# A nanobody against a Burkholderiaceae nucleic acid binding protein

The target, a nucleic acid binding protein from Burkholderiaceae: MKKTMFLALALFIASTASGAAELKITAAAMASQYDSESDAASKFTDKPLALTGKLLSLESGLTDDDVVGKLGDDPDTAVRVSFADKASADKVRPRIGQKVTLHCFGAYSTTYPAATDCKFR

The starting nanobody, numbered sequentially along its chain: QWQLVESGGGLVQAGGSLRLSCTASGFTFRRYIMGWYRQTAGNEREWVAWISTSGRTKYADSVKGRFTISRDNAKNTVYLQMNSLKPEDTAVYYCAAREAGALFGDEPLYWGQGTPVTVSS

Structure prediction before any mutation:
Amino acid sequence: MKKTMFLALALFIASTASGAAELKITAAAMASQYDSESDAASKFTDKPLALTGKLLSLESGLTDDDVVGKLGDDPDTAVRVSFADKASADKVRPRIGQKVTLHCFGAYSTTYPAATDCKFR
Amino acid sequence: QWQLVESGGGLVQAGGSLRLSCTASGFTFRRYIMGWYRQTAGNEREWVAWISTSGRTKYADSVKGRFTISRDNAKNTVYLQMNSLKPEDTAVYYCAAREAGALFGDEPLYWGQGTPVTVSS
């Protein structure tokens, strides 16, 4: 009796496979799309990202122990990255000024490109 | 398409308690920083509390120890438990959402319509 497993398995497989694929993109390319495309925010929202760019800064966010990075070429157009935890932010701190790759999920924003739950390595 | 709907406001005696709720739809709630603001007549909105995607919190000094923000990601709902209420807490309370990477100088991305709270002597 294998009929029920097929239907349920197909739904699970389709869901996990679609949701697990990372979009590889540079911070500059992501920021450029936000600047030029009206649907950029919805394109990136909730998408898993492998996001590469120069880490310009780490700053305190809205809540205690929250850390926000700026990733890109210019602080005013950079992708804003929020880290999954303080440990993830601390691992990347020595690399301020350097090119890094972060693994994140896109977030919706009309004012700046944004990513959340970011991890370094 | 997105929506934030506050509820739980009303009339309460000084020293009493009230629990506000804000239910979200049209965006992936768990990836957003949620917060509460309040506004008295003739004044600008005043920040009250934030809660991060991972549950970290921050409060305005005027409410620390009396108010507790919490979230239930399964219900797409953020709460404000208000204890030891004072007449000075009388305001319209607004739910707000911020994407990852928000800094204190930024405006919230989404606002609710507000729920009035009156604290009588």

All structures and effects on binding were computed rather than measured.

## The CDR3 loop

The first candidate changed binder aspartate 106 to tryptophan, and predicted binding deteriorated. Asp106 had formed a salt bridge with target Arg80, which a bulky, neutral indole could not reproduce. That loss was a plausible cause, although the candidate could not be placed reliably. The starting design remained the parent for further replacements.

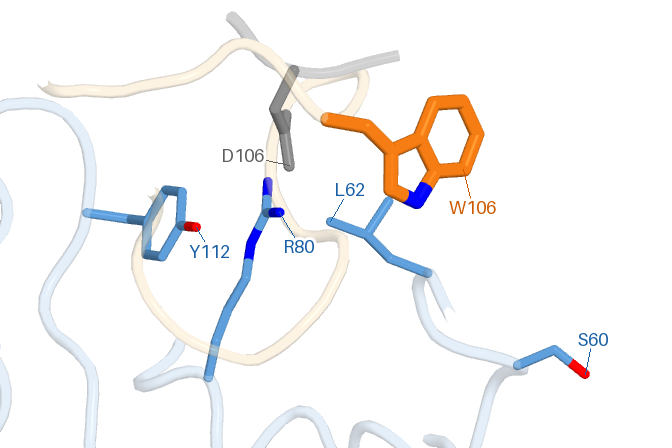
Aspartate 106 to tryptophan, overlaid on the parent's pose, with the old side chain gray, the new one orange and target Ser60, Leu62, Arg80 and Tyr112 blue. Only one of the repeated predictions is pictured each time, with dashes for its possible hydrogen bonds; the description keeps to bonds found in a majority of the models.

With alanine 100 changed to asparagine and phenylalanine 104 to methionine, the binder was expected to bind more strongly. Ala100 had rested on target Thr116; Asn100 lay against Ala107 and hydrogen-bonded to the Tyr108 backbone and, through its own backbone, to Tyr112. Met104 exchanged the phenyl ring's contact with target Leu62 for one with Thr63 and made backbone hydrogen bonds with Ser60 and Gly61. The new bonds perhaps outweighed a lost salt bridge between binder Arg31 and target Asp46. Neither replacement could be credited alone, and both entered the parent.

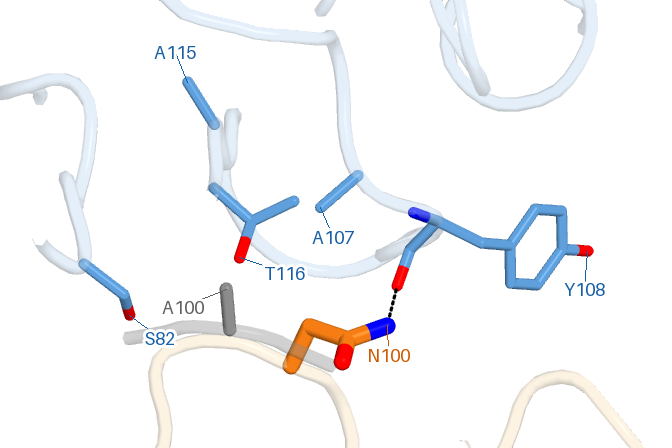
Alanine 100 to asparagine, with target Ala107, Tyr108 and Thr116.

## Position 31 in CDR1 and the CDR3 contacts

According to the prediction, changing arginine 31 to valine made the binder no better or worse at holding the target. Both side chains lay against target Tyr108. Binder Arg30 and Arg56 gained salt bridges to target Asp46 and Asp117, respectively, while binder Lys58, Glu99 and Ala102 lost contacts, possibly an even trade. The parent was kept.

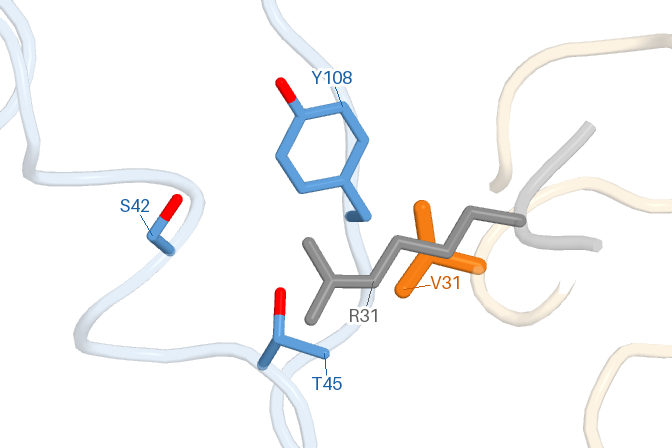
Arginine 31 to valine, with target Ser42, Thr45 and Tyr108.

The next candidate changed binder asparagine 100 to aspartate, which made little difference to computed binding and was not adopted. Asp100 kept the contact with target Ala107 and the backbone bond to Tyr112. Lacking the amide's hydrogen donor, it lost the bond to the Tyr108 backbone, which therefore seemed dispensable.

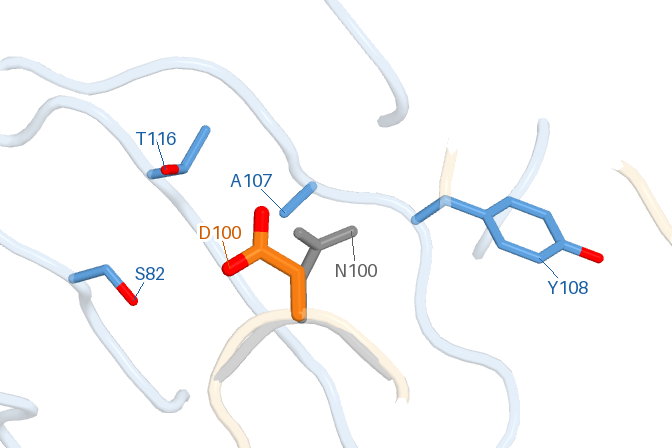
Asparagine 100 to aspartate, with target Ala107 and Tyr108.

After binder arginine 31 and alanine 102 were both changed to glycine, predicted binding weakened, and the parent stood. Arg31 had touched target Tyr108, while Ala102 had met Leu62 and bonded through its backbone to Tyr112. No dependable complex emerged to explain the result, though glycine may have removed useful packing or loosened the loops.

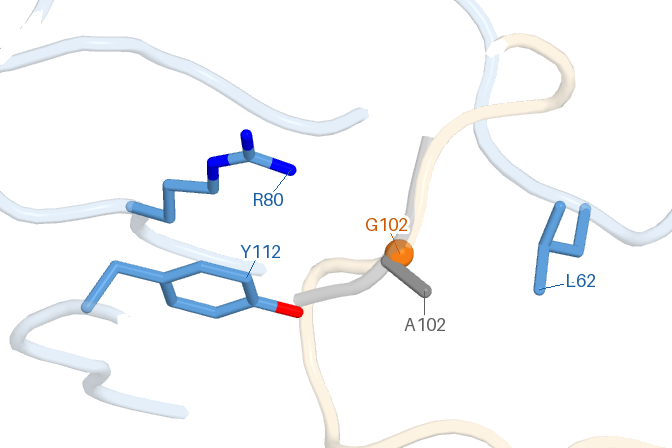
Alanine 102 to glycine, with target Leu62, Arg80 and Tyr112.

With arginine 31 changed to leucine, the binder was expected to bind about as strongly as the parent, which was retained. Leu31 preserved the contact with target Tyr108, suggesting that this ring needed no positive partner. Elsewhere, binder Arg56 and Met104 gained contacts, while Lys58 and Glu99 lost some.

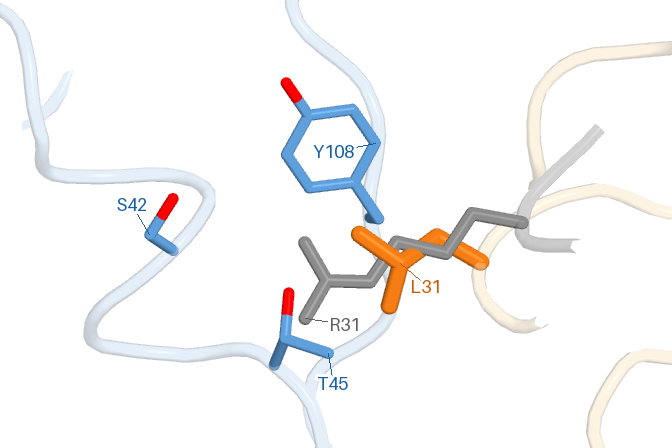
Arginine 31 to leucine, with target Ser42, Thr45 and Tyr108.

In the prediction, changing arginine 31 to serine and leucine 109 to aspartate made the binder worse at holding the target, and neither was kept. Ser31 still reached target Tyr108, and binder position 109 had no consistent partner before or after. The contacts did not explain the decline.

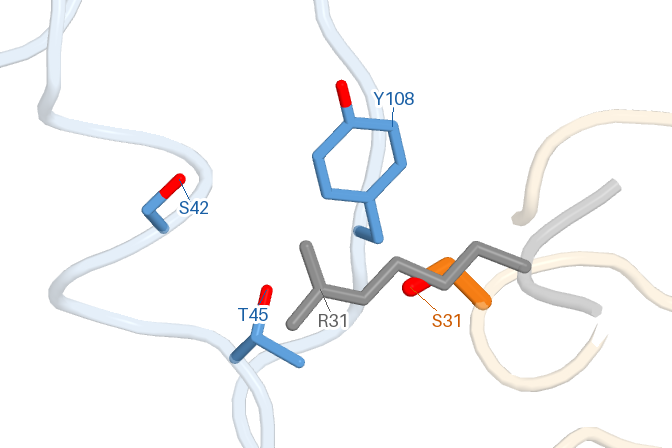
Arginine 31 to serine, with target Ser42, Thr45 and Tyr108.

Another candidate changed binder asparagine 100 to valine and alanine 102 to leucine. The pair severely hurt predicted binding and was dropped. The original residues had both bonded to target Tyr112 through their backbones, with their side chains against Ala107 and Leu62, respectively. Crowding was conceivable, but the new arrangement was uncertain and neither replacement could be singled out.

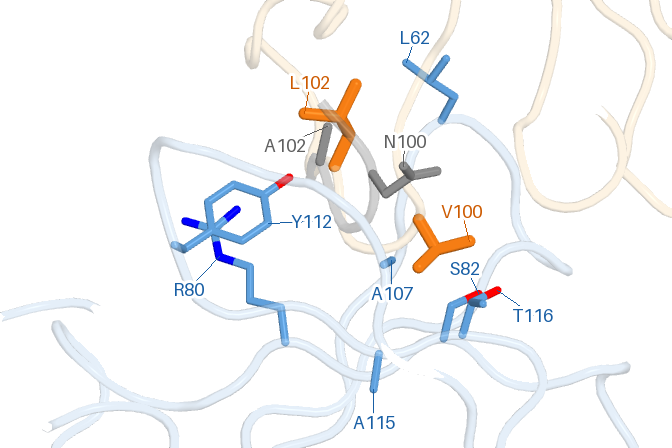
Asparagine 100 to valine and alanine 102 to leucine, with target Leu62, Ala107 and Tyr112.

After binder arginine 31 was changed to glutamine and alanine 102 to valine, modelled binding deteriorated. Gln31 touched target Thr45 as well as Tyr108. Val102 still met target Leu62 but lost the backbone bond to Tyr112, and binder Glu99 lost its bonds to target Thr111. The branched valine may have displaced the loop, although it was not tested alone. The parent stayed.

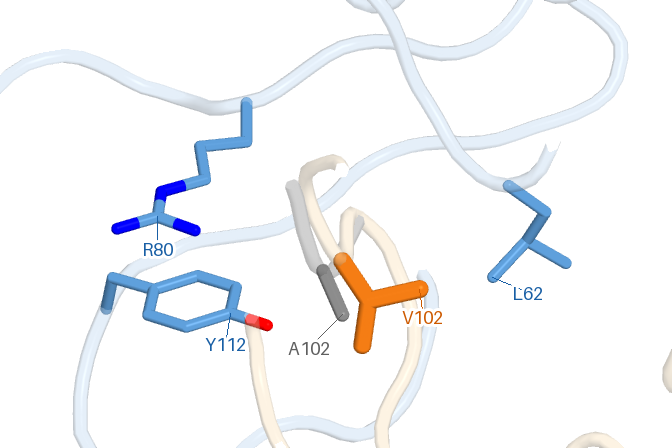
Alanine 102 to valine, with target Leu62, Arg80 and Tyr112.

With asparagine 100 changed to valine and methionine 104 to proline, the binder was expected to bind more strongly, and it became the parent. Val100 retained target Ala107 and Tyr112 as partners but gave up the bond to Tyr108. Pro104 settled against target Leu62, replacing methionine's contacts with Ser60, Gly61 and Thr63. Binder Arg31 left target Tyr108 to regain its salt bridge with Asp46. Nonpolar packing and a loop stiffened by proline may both have helped.

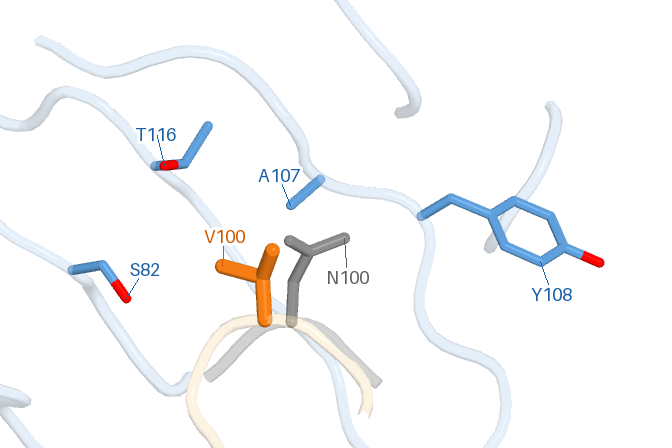
Asparagine 100 to valine, with target Ala107, Tyr108 and Thr116.

## The CDR2 edge

According to the prediction, changing arginine 56 to asparagine made the binder better at holding the target, and the replacement was carried forward. Arg56 had brushed target Thr63, Asp64, Asp65, Asp66, Ala84 and Asp85; Asn56 grazed only Thr63 and Asp64. These faint contacts left the gain unexplained, but the acidic surroundings apparently did not call for a long, positive side chain here.

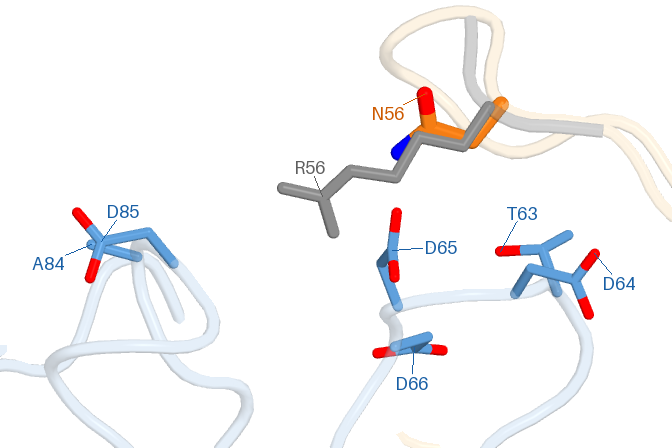
Arginine 56 to asparagine, with target Thr63, Asp64, Asp65 and Asp66.

## CDR3 and its surroundings

The next replacement was binder alanine 102 to leucine, alone. It greatly harmed predicted binding and was discarded. No reliable complex was obtained, but the methyl group's place against target Leu62, beside the backbone bond to Tyr112, probably had little spare room. This also implicated Leu102 in the earlier decline alongside Val100.

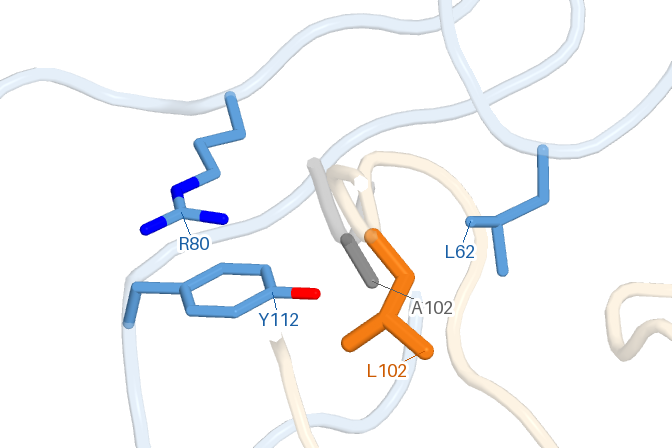
Alanine 102 to leucine, with target Leu62, Arg80 and Tyr112.

After binder leucine 109 was changed to aspartate, computed binding fell below that of the parent, which was kept. Either residue only skimmed target Thr111, so direct contacts offered no explanation. Since both candidates carrying Asp109 had declined, leucine may have supported the loop's own shape.

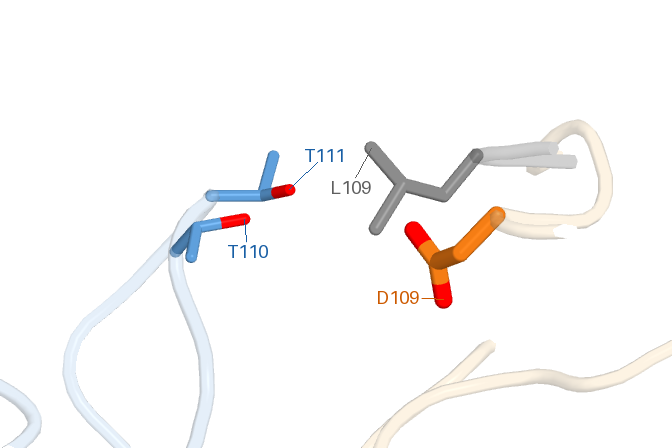
Leucine 109 to aspartate, with target Thr110 and Thr111.

With glycine 101 and leucine 103 both changed to phenylalanine, the binder was expected to bind far less strongly and was set aside. Phe101 kept the backbone bond to target Arg80 and pressed against Arg80, Ala107, Ser109, Ala114 and Thr116. Phe103 added target Lys70 and Arg80 to leucine's partners, Glu59 and Val68. However, binder Glu99 lost hydrogen bonds to target Ser109 and Thr110, suggesting that the added bulk disrupted more valuable polar contacts.

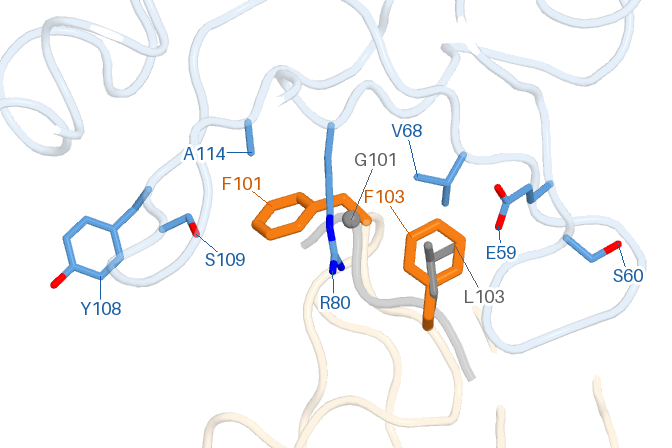
Glycine 101 and leucine 103 to phenylalanine, with target Glu59, Val68, Arg80 and Ser109.

In the prediction, changing valine 100 to phenylalanine and aspartate 106 to tyrosine made the binder much worse at holding the target, so the parent remained. The pair removed a compact partner for target Ala107 and the negative charge facing Arg80. Either loss could have mattered, and the candidate's placement was too uncertain to distinguish them.

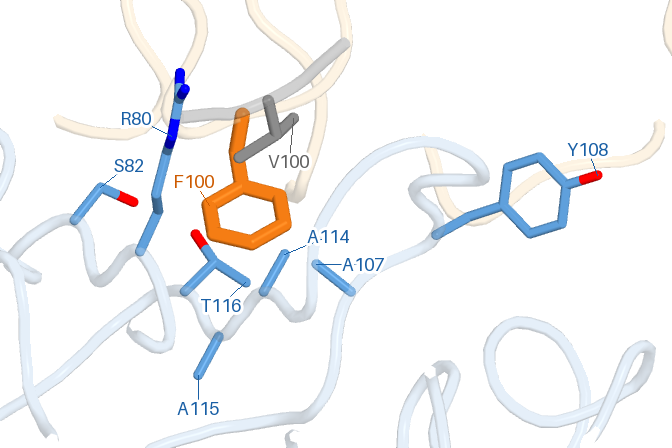
Valine 100 to phenylalanine, with target Arg80, Ala107 and Tyr108.

A further candidate changed binder arginine 31 to phenylalanine and glycine 101 to arginine. This hurt modelled binding and was not adopted. Phe31 traded the salt bridge with target Asp46 for contact with Tyr108. Arg101 kept the backbone bond to target Arg80, lay along Arg80, Val81 and Ser82, and hydrogen-bonded to Ser82 and Thr116. The lost bridge, or a positive charge beside Arg80, may have outweighed these gains.

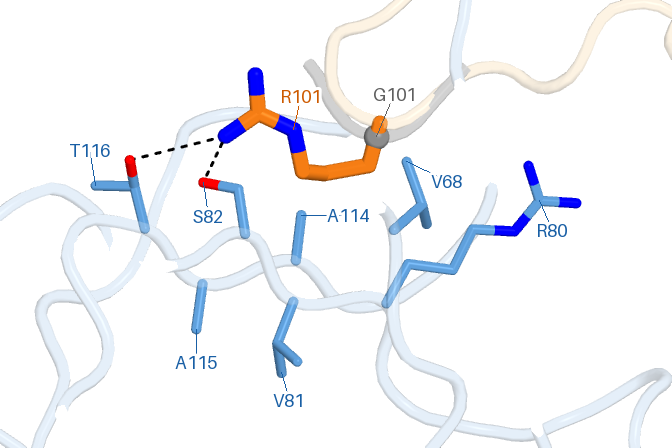
Glycine 101 to arginine, with target Arg80, Val81, Ser82 and Thr116.

After binder leucine 103 alone was changed to phenylalanine, predicted binding deteriorated, and leucine was retained. The ring again reached target Lys70 and Arg80 as well as Glu59 and Val68, but apparently fitted these strands less well than the smaller aliphatic group. The decline was milder than with both phenylalanines, suggesting that Phe101 had carried its own cost.

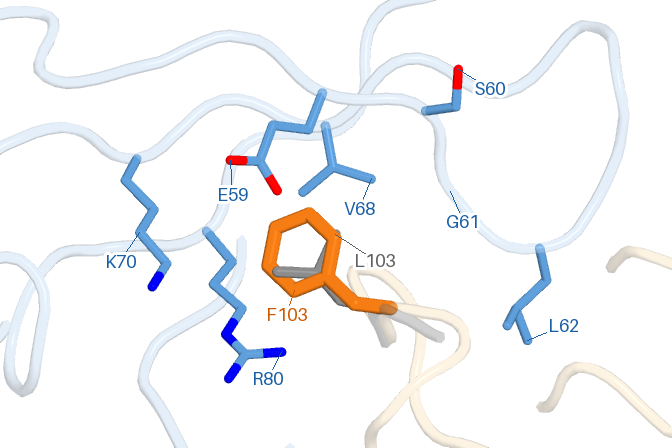
Leucine 103 to phenylalanine, with target Glu59, Val68, Lys70 and Arg80.

With arginine 98 changed to alanine, the binder was expected to bind far more strongly, and the replacement was kept. Arg98 had leaned on target Leu62, which Ala98 scarcely reached, while binder Lys58 gained a contact with target Asp64. These small changes hardly explained so large a gain. Removing a bulky, charged group may have let Leu62 settle among the binder's nonpolar side chains.

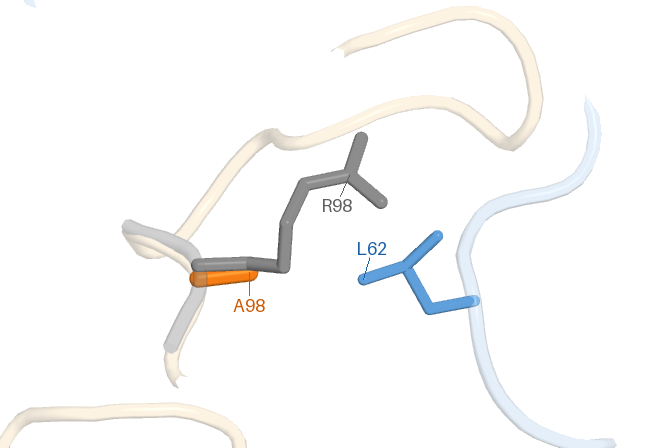
Arginine 98 to alanine, with target Leu62.

## The whole interface

The best design carried Asn56, Ala98, Val100 and Pro104. Its interface was modelled with confidence, and its predicted binding was far better than that of the starting nanobody.

Its sequence: QWQLVESGGGLVQAGGSLRLSCTASGFTFRRYIMGWYRQTAGNEREWVAWISTSGNTKYADSVKGRFTISRDNAKNTVYLQMNSLKPEDTAVYYCAAAEVGALPGDEPLYWGQGTPVTVSS

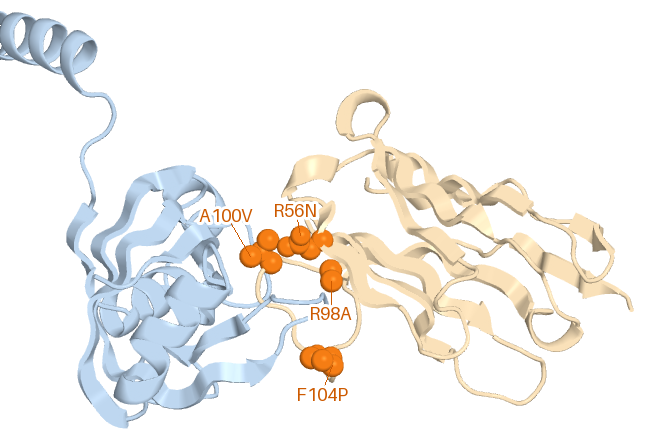
The final complex, with the target pale blue, the binder pale orange and side chains differing from the start as orange spheres.

The predictions favored a nonpolar setting for target Leu62, supplied by binder Ile33, Trp50, Ala102 and Pro104, with a small residue at 98. They also favored a compact CDR3 whose backbone could reach the target: Glu99, Val100 and Ala102 bonded this way to target Tyr112, and Gly101 to Arg80. Binder position 100 accepted modest polar or nonpolar side chains against target Ala107, while 102 did best with alanine and 103 with leucine.

Polar side chains surrounded this core. Binder Glu99 hydrogen-bonded to target Ser109, Thr110 and Thr111, and binder Asp106 paired with target Arg80. Binder Arg31 paired with target Asp46, although valine and leucine served as well in a parent lacking that bridge. In CDR2, Thr57 and Lys58 met target Asp64, and asparagine was preferred to arginine at 56.

The predictions argued against larger residues at binder position 102, phenylalanine at 103, aspartate at 109 and aromatic replacement of Asp106. Bulk at 100 or 101 also looked unfavorable, though it was tested only in pairs. Overall, they favored side chains that preserved the loop's hydrogen bonds over those that merely touched more of the target.